The target was the purine repressor.

Target sequence: METINILDYIRVGHDNSITRAELSDLTGIDDRTIRDMIHYARRDIPILNMQDGRGYFIPDMNILEERMMLMKYIRQEESRLKSIGWALKTARRTAKNCNMEVDNELEPKRERRRKRISKSA

Starting minibinder sequence: SYEELDSEYKYYLIFAAIVRRNAGGDVPDNQLATKLVSRGQLLEAVARELPDRLKDVGVKEEEISLKDFFDTMMALQ

The two are predicted to dock like this:
């Protein structure tokens, strides 16, 4: 059983980009699996794609333009995370509200709240 | 540090917006370092986006590069 680490093939620097087709040719792994491997590798290291046909690379932090590419990626991901969070809040509120009729019957017991002592870690 | 990178990114975006406005369209990120903006454009943009930092823009040239802008803004942090 062979274990392939996609990070052995993805290089530092935009000029050293590698496409999924090249990764598939080098590894023998199908394109869908390559996409999944890149997705999971992004948990450990930033992997960028500038949508310019060159493919994937790890940003070279010694190059100003590549630092800006990383910051753009971070801002885009932060924006996506905020959007997911707002949608999740609404979904959770809807799920909680489906039991409002039952909770009203128990409301007198739940109207007393204990004060909490907040401690910082 | 992230704070330094975040500051660089703010300055980068200010400069890029001027360059793209001058070009009437998109300019690839890797070409921004080769472009120049007028001193007046730069002062106007800083006044709008970072008013507290306007007094810190000490560039004297009439045409300003991205490096010139970074050097002025990062030297005062």
């Amino acid at each position: 059983m062979e274990t392939i680490n996609i990070l052995d093939y993805i290089r530092v620097g935009h000029d050293n980009s590698i496409t999924r087709a090249e990764l598939s040719d080098l590894t023998g792994i199908d394109d869908r699996t390559i996409r999944d491997m890149i997705h999971y590798a992004r948990r450990d290291i930033p992997i960028l794609n500038m949508q310019d046909g060159r493919g994937y690379f790890i940003p070279d932090m010694n190059i100003l333009e590549e630092r800006m590419m990383l910051m753009k990626y971070i801002r885009q991901e932060e924006s996506r995370l905020k959007s997911i969070g707002w949608a999740l809040k609404t979904a959770r509120r809807t799920a909680k509200n489906c039991n409002m009729e039952v909770d009203n019957e128990l409301e007198p017991k739940r109207e007393r709240r204990r004060k909490r002592i907040s401690k910082s870690a | 540090s992230y704070e330094e990178l975040d500051s660089e990114y703010k300055y980068y975006l200010i400069f890029a917006a001027i360059v793209r406005r001058n070009a009437g369209g998109d300019v690839p990120d890797n070409q921004l370092a080769t472009k120049l903006v007028s001193r007046g454009q730069l002062l106007e943009a800083v006044a709008r986006e970072l008013p507290d930092r306007l007094k810190d823009v000490g560039v004297k040239e009439e045409e300003i590069s991205l490096k010139d802008f970074f050097d002025t803004m990062m030297a005062l942090q």

All structures and binding outcomes described here were computed, not measured.

## Variant 1

Y2L, D26S and N30D, made together in the starting design as the first template, gave a large predicted loss. Binder Y2, in helix 1, had rested against target M71. N30, in helix 2, had only grazed target E65, and the loop residue D26 had no lasting partner. The variant could not be placed reliably on the target. Removing the aromatic ring or bringing an acid near E65 may have contributed, but the changes were not separated.

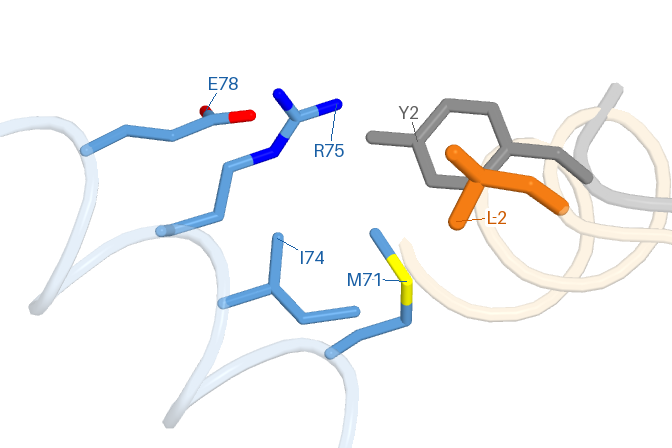
Y2L near target M71, I74, R75 and E78, with the old side chain in gray, the new one in orange and target residues in blue. The close-ups each come from a single predicted structure, whose polar contacts are dashed; the description keeps to bonds found in a majority of the models.

## Variant 2

K67Q left predicted binding essentially unchanged. The lysine, in binder helix 5, had made no consistent contact, and the glutamine only brushed target L64. The positive charge thus seemed dispensable, and the template stayed as it was.

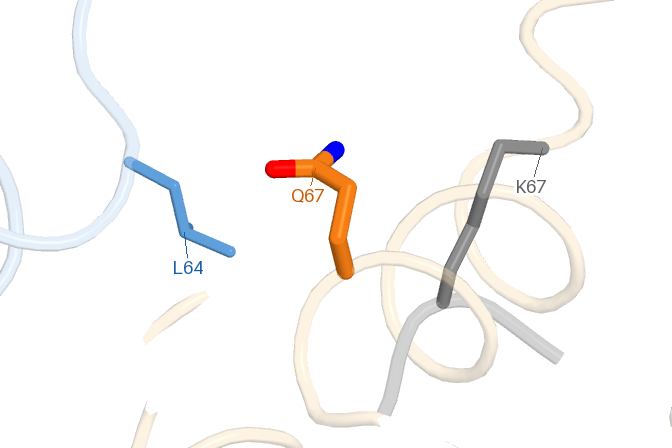
K67Q beside target L64.

## Variant 3

Combining D6V with K67Q also made no appreciable difference to the modelled interaction. Binder D6, in helix 1, had formed a salt bridge with target R75, whereas valine made slight contact with target M71 and R75. Q67 again skimmed target L64. Since K67Q alone had been neutral, the salt bridge apparently added little, as often happens when an ion pair competes with water. Neither change was adopted here.

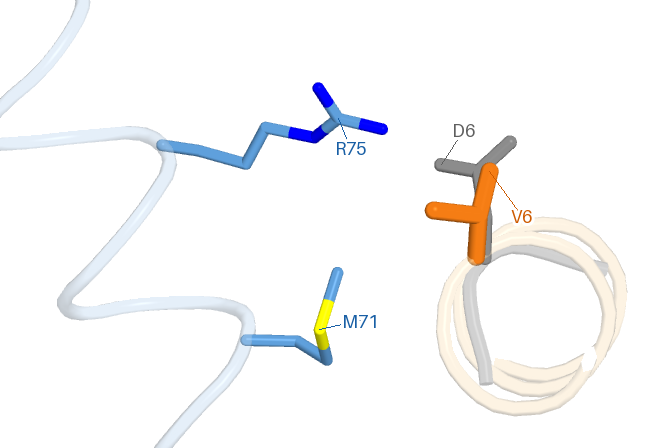
D6V with target M71 and R75.

## Variant 4

With L5E, the modelled interaction became much weaker. The leucine, in helix 1, had nestled among target M61, R67 and M71, and no dependable complex emerged without it. Although glutamate can pair with arginine, two methionines and the hydrocarbon stem of an arginine make a largely nonpolar surface, where burying a charge was probably costly. The change was dropped.

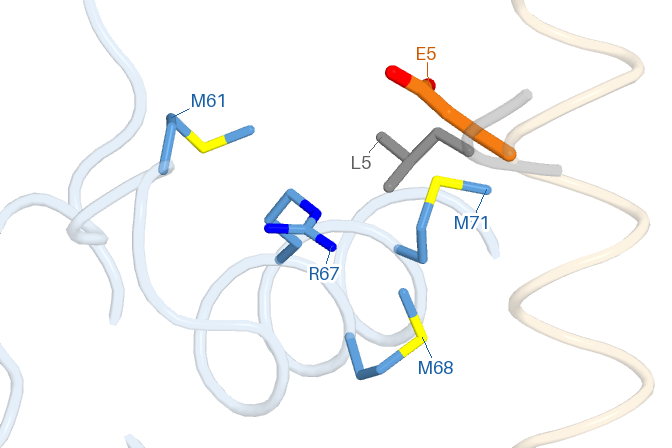
L5E among target M61, R67, M68 and M71.

## Variant 5

The variant carrying D6V, A33G and R48K was predicted to bind about as well as the template, which was retained. V6 again traded the salt bridge for light contact with target M71 and R75. In helix 2, glycine just reached target E65, as alanine had, while neither residue at position 48 in helix 3 engaged the target steadily. A smaller residue at position 33 appeared to be tolerated.

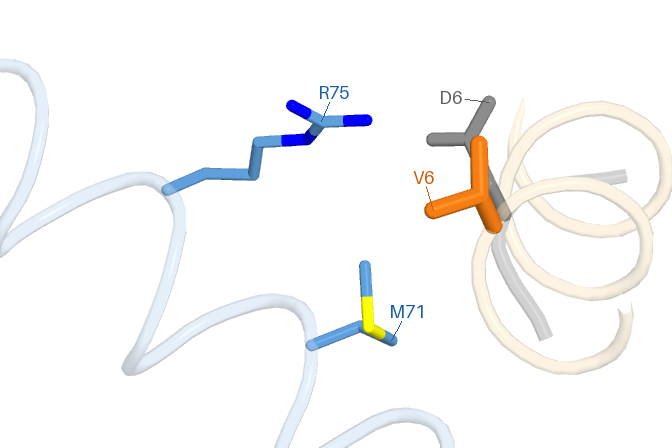
D6V next to target M71 and R75.

## Variant 6

Y12W with L66V produced a predicted gain. In helix 1, tryptophan lay against target M68 as tyrosine had, and in helix 5, valine kept the leucine's contact with target L64. Elsewhere, binder A33 settled more closely against target E65. The broader indole ring may have covered the methionine better, although neither change was tested alone. Both passed into the new template.

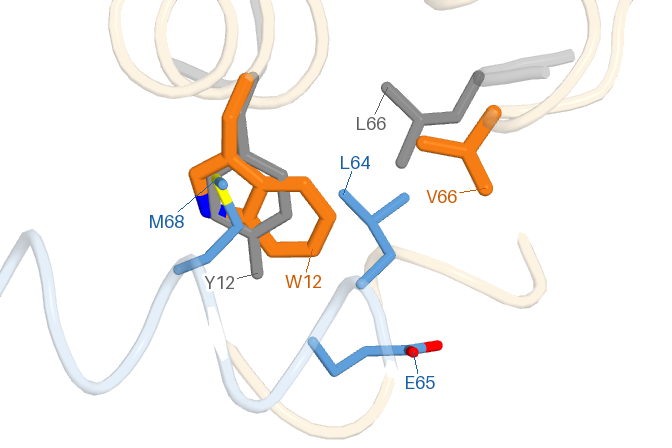
Y12W and L66V with target L64, E65 and M68.

## Variant 7

A33V was expected to reduce affinity sharply. The alanine methyl group in helix 2 had sat directly against target E65, and the valine variant had no convincing bound arrangement. Given the earlier tolerance of glycine, the likely cause was a lack of room for a branched side chain. The template kept alanine.

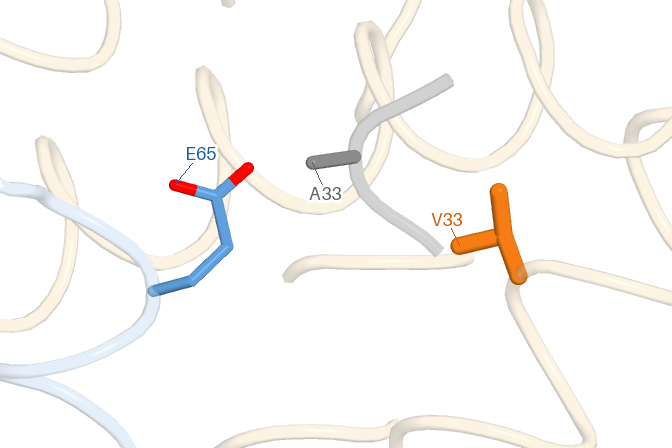
A33V near target E65, with the variant laid onto the template's pose.

## Variant 8

L5A, Y9F and F70L together made a poorer predicted binder and were not kept. Alanine preserved only a glancing contact with target M71, where L5 had also engaged M61 and R67. Further along helix 1, F9 retained the tyrosine's target partners, M68, M71, K72 and R75, and in helix 5, L70 still met target L64. Binder E8 gained contact with target M68, while A33 lost its close fit against target E65. Shortening L5 offered the simplest explanation, though its effect was not isolated.

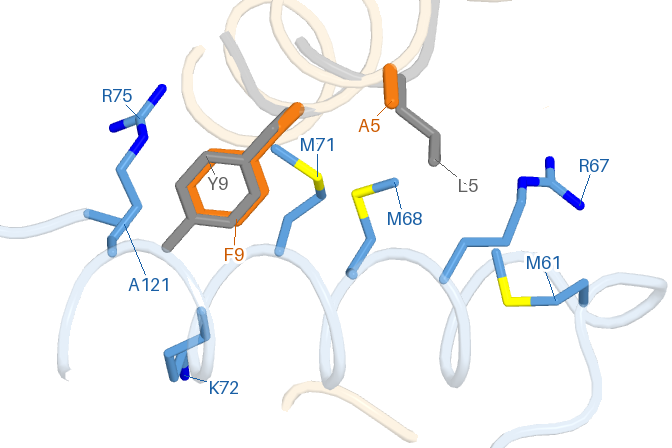
Y9F and L5A with target M61, R67, M68, M71, K72 and R75.

## Variant 9

A large predicted loss followed Y9I. The tyrosine in helix 1 had spanned target M68, M71, K72 and R75, and with isoleucine the binder found no well-defined position. An aromatic ring can lie against both methionines and long basic side chains, a role that a shorter, branched residue presumably could not fill despite being hydrophobic. Tyrosine remained in the template.

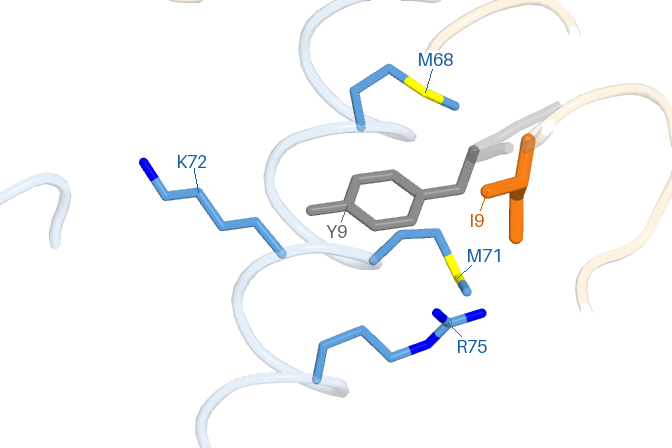
Y9I superimposed on the template's pose, with target M68, M71, K72 and R75.

## Variant 10

With F70V, the modelled interaction became stronger. Valine in helix 5 leaned on target L64 just as phenylalanine had, but new contacts appeared in helix 1, between binder E8 and target M68 and between binder W12 and target E65. The smaller side chain may have let the binder seat itself more closely. This variant became the template.

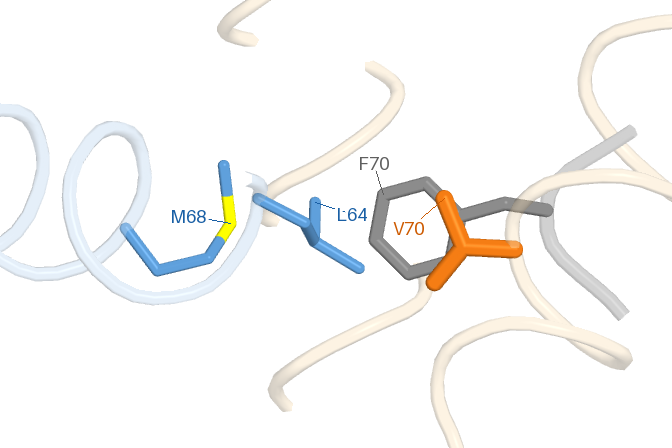
F70V beside target L64 and M68.

## Variant 11

D6V, V66L and K67Q together were expected to enhance affinity, and all three entered the template. V6 gave up the salt bridge for marginal contact with target M71 and R75. The restored L66 grazed target E65 as well as L64, and Q67 pressed against L64, which the lysine had only brushed. Meanwhile, binder Y2 lost the packing with target I74 and the hydrogen bond to R75 that it had acquired in the template, and binder E8 drew away from target M68.

These mixed shifts did not clearly explain the gain. The neutral outcome of variant 3 pointed toward V66L, but the template had since changed, so the credit belonged to the combination.

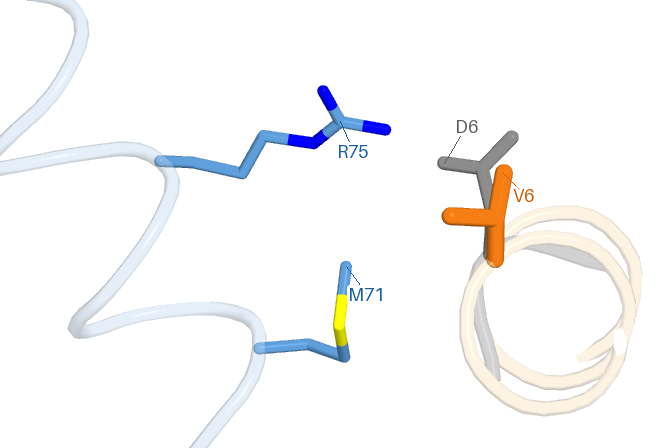
D6V alongside target M71 and R75.

## Variant 12

Y2I, L5W and Q67W yielded a far poorer predicted binder. In the template, Y2 had lightly contacted target M71, I74 and E78, L5 had fitted against target R67 and M71, and Q67 had adjoined target L64. No trustworthy complex was obtained for the variant. Either tryptophan could have crowded the interface, and losing the ring at position 2 could also have mattered. All three changes were discarded.

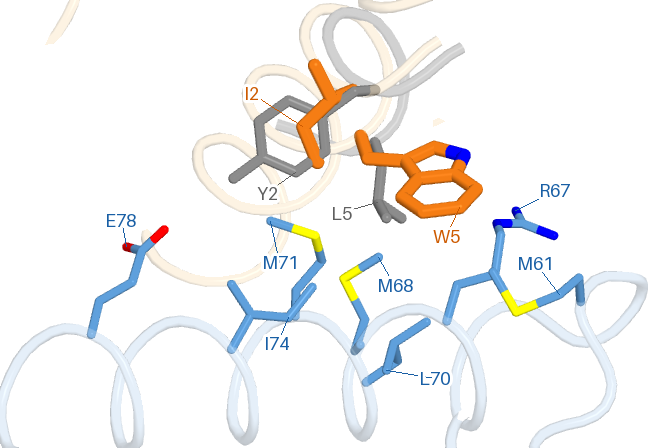
L5W and Y2I with target M61, R67, M68, L70, M71, I74 and E78.

## Variant 13

Pairing L5Q with L66M weakened the modelled interaction. Glutamine held on to target M71 but lost the leucine's contact with R67. Methionine lay more fully against target L64 and E65 than L66 had. A polar amide at position 5 may have cost more than the added contact in helix 5 returned, though the two effects could not be separated. The template was unchanged.

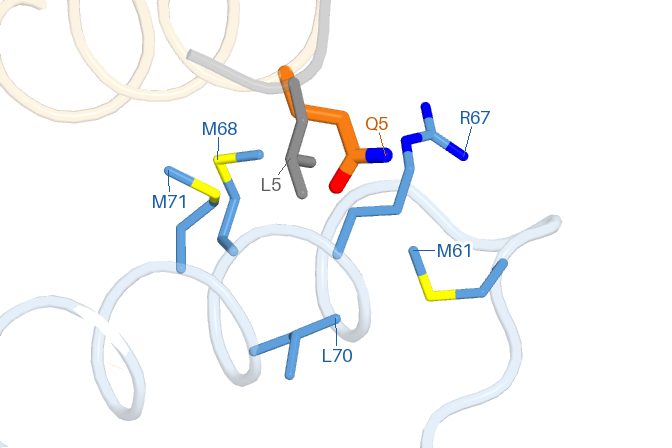
L5Q among target M61, R67, M68, L70 and M71.

## Variant 14

For Y9D with A33R, the result was a large predicted loss. Binder Y9 had covered target M68, M71, K72 and R75, and A33 had abutted target E65, but the variant could not be positioned with any certainty. Each new charge had a potential opposite partner on the target, yet this apparently did not compensate for a missing ring, added bulk at position 33, or both. Neither change was retained.

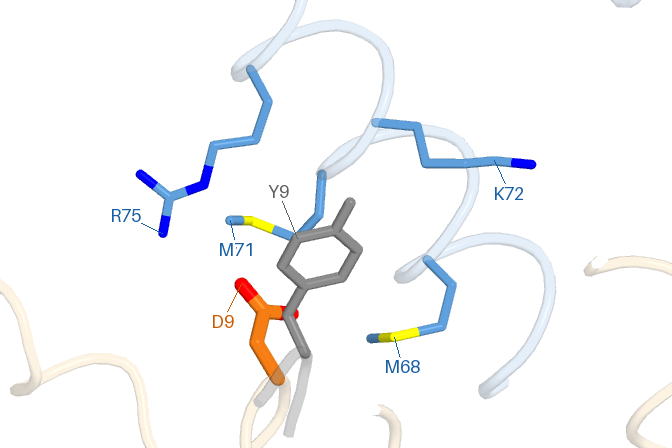
Y9D overlaid on the template's pose, with target M68, M71, K72 and R75.

## Variant 15

Y2E was expected to reduce affinity and was set aside. The tyrosine near the start of helix 1 had skimmed target M71, I74 and E78, whereas glutamate found no regular partner. Binder L66 gained closer contact with target L64, without making up the difference. Even light aromatic contact therefore seemed useful, and repulsion from target E78 may have added to the loss.

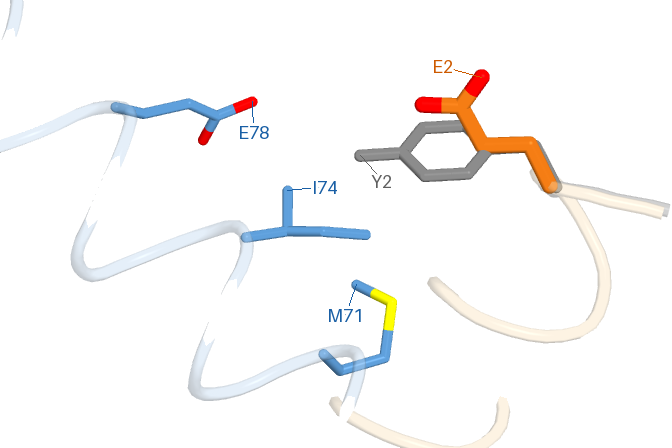
Y2E near target M71, I74 and E78.

## Variant 16

L66T made the modelled interaction much weaker, and the template kept leucine. Both side chains, in helix 5, made only slight contact with target L64 and E65, so the contacts did not account for the result. Similarly shaped valine had been accommodated in earlier templates, which suggested that the polar hydroxyl group was the difficulty, perhaps through an effect on the binder's own packing.

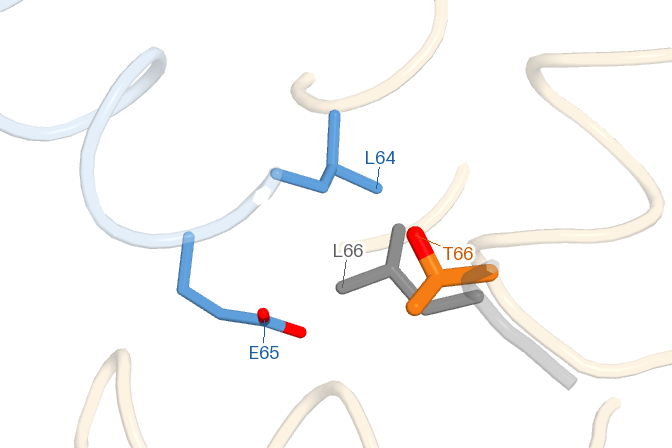
L66T beside target L64 and E65.

## The final design

Variant 11 ranked highest and was a far better predicted binder than the starting design. It differed from the start by D6V, Y12W, K67Q and F70V, position 66 having returned to leucine.

Final sequence: SYEELVSEYKYWLIFAAIVRRNAGGDVPDNQLATKLVSRGQLLEAVARELPDRLKDVGVKEEEISLQDFVDTMMALQ

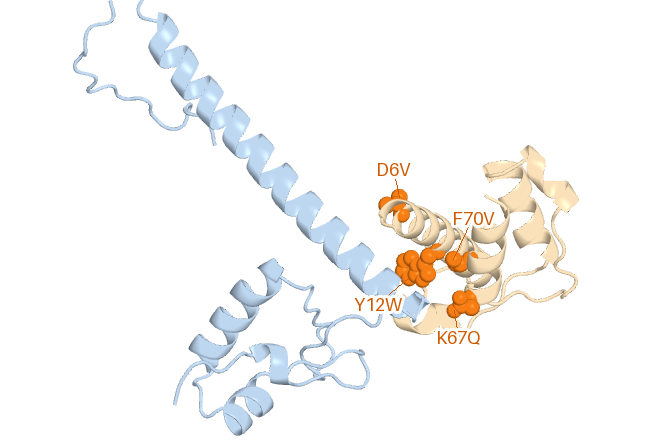
The final complex, with the target in pale blue, the binder in pale orange and side chains that differ from the start as orange spheres.

The predictions favored a binder that covered the target's helical strip of L64, M68 and M71 with well-fitted nonpolar and aromatic side chains. Binder helix 1 carried much of the interface, with leucine at position 5 against target R67 and M71, an aromatic ring at position 9 across target M68, M71, K72 and R75, and tryptophan at position 12 on target M68. Tyrosine was preferred at the peripheral position 2. Salt bridges joined binder E8 to target R67 and binder D29 to target K72, though neither was tested by a change, while the bridge from binder D6 appeared expendable.

Elsewhere, the predictions favored a very small residue at binder position 33, opposite target E65. Around target L64, they preferred valine to phenylalanine at position 70, called for a nonpolar residue at 66 and accepted glutamine at 67. The clearest things to avoid, each a predicted loss on its own, were an acid at position 2 or 5, isoleucine in place of the ring at 9, valine at 33 and threonine at 66. Combined changes also argued, less firmly, against a tiny, polar or very bulky residue at position 5 and against charges at 9 and 33.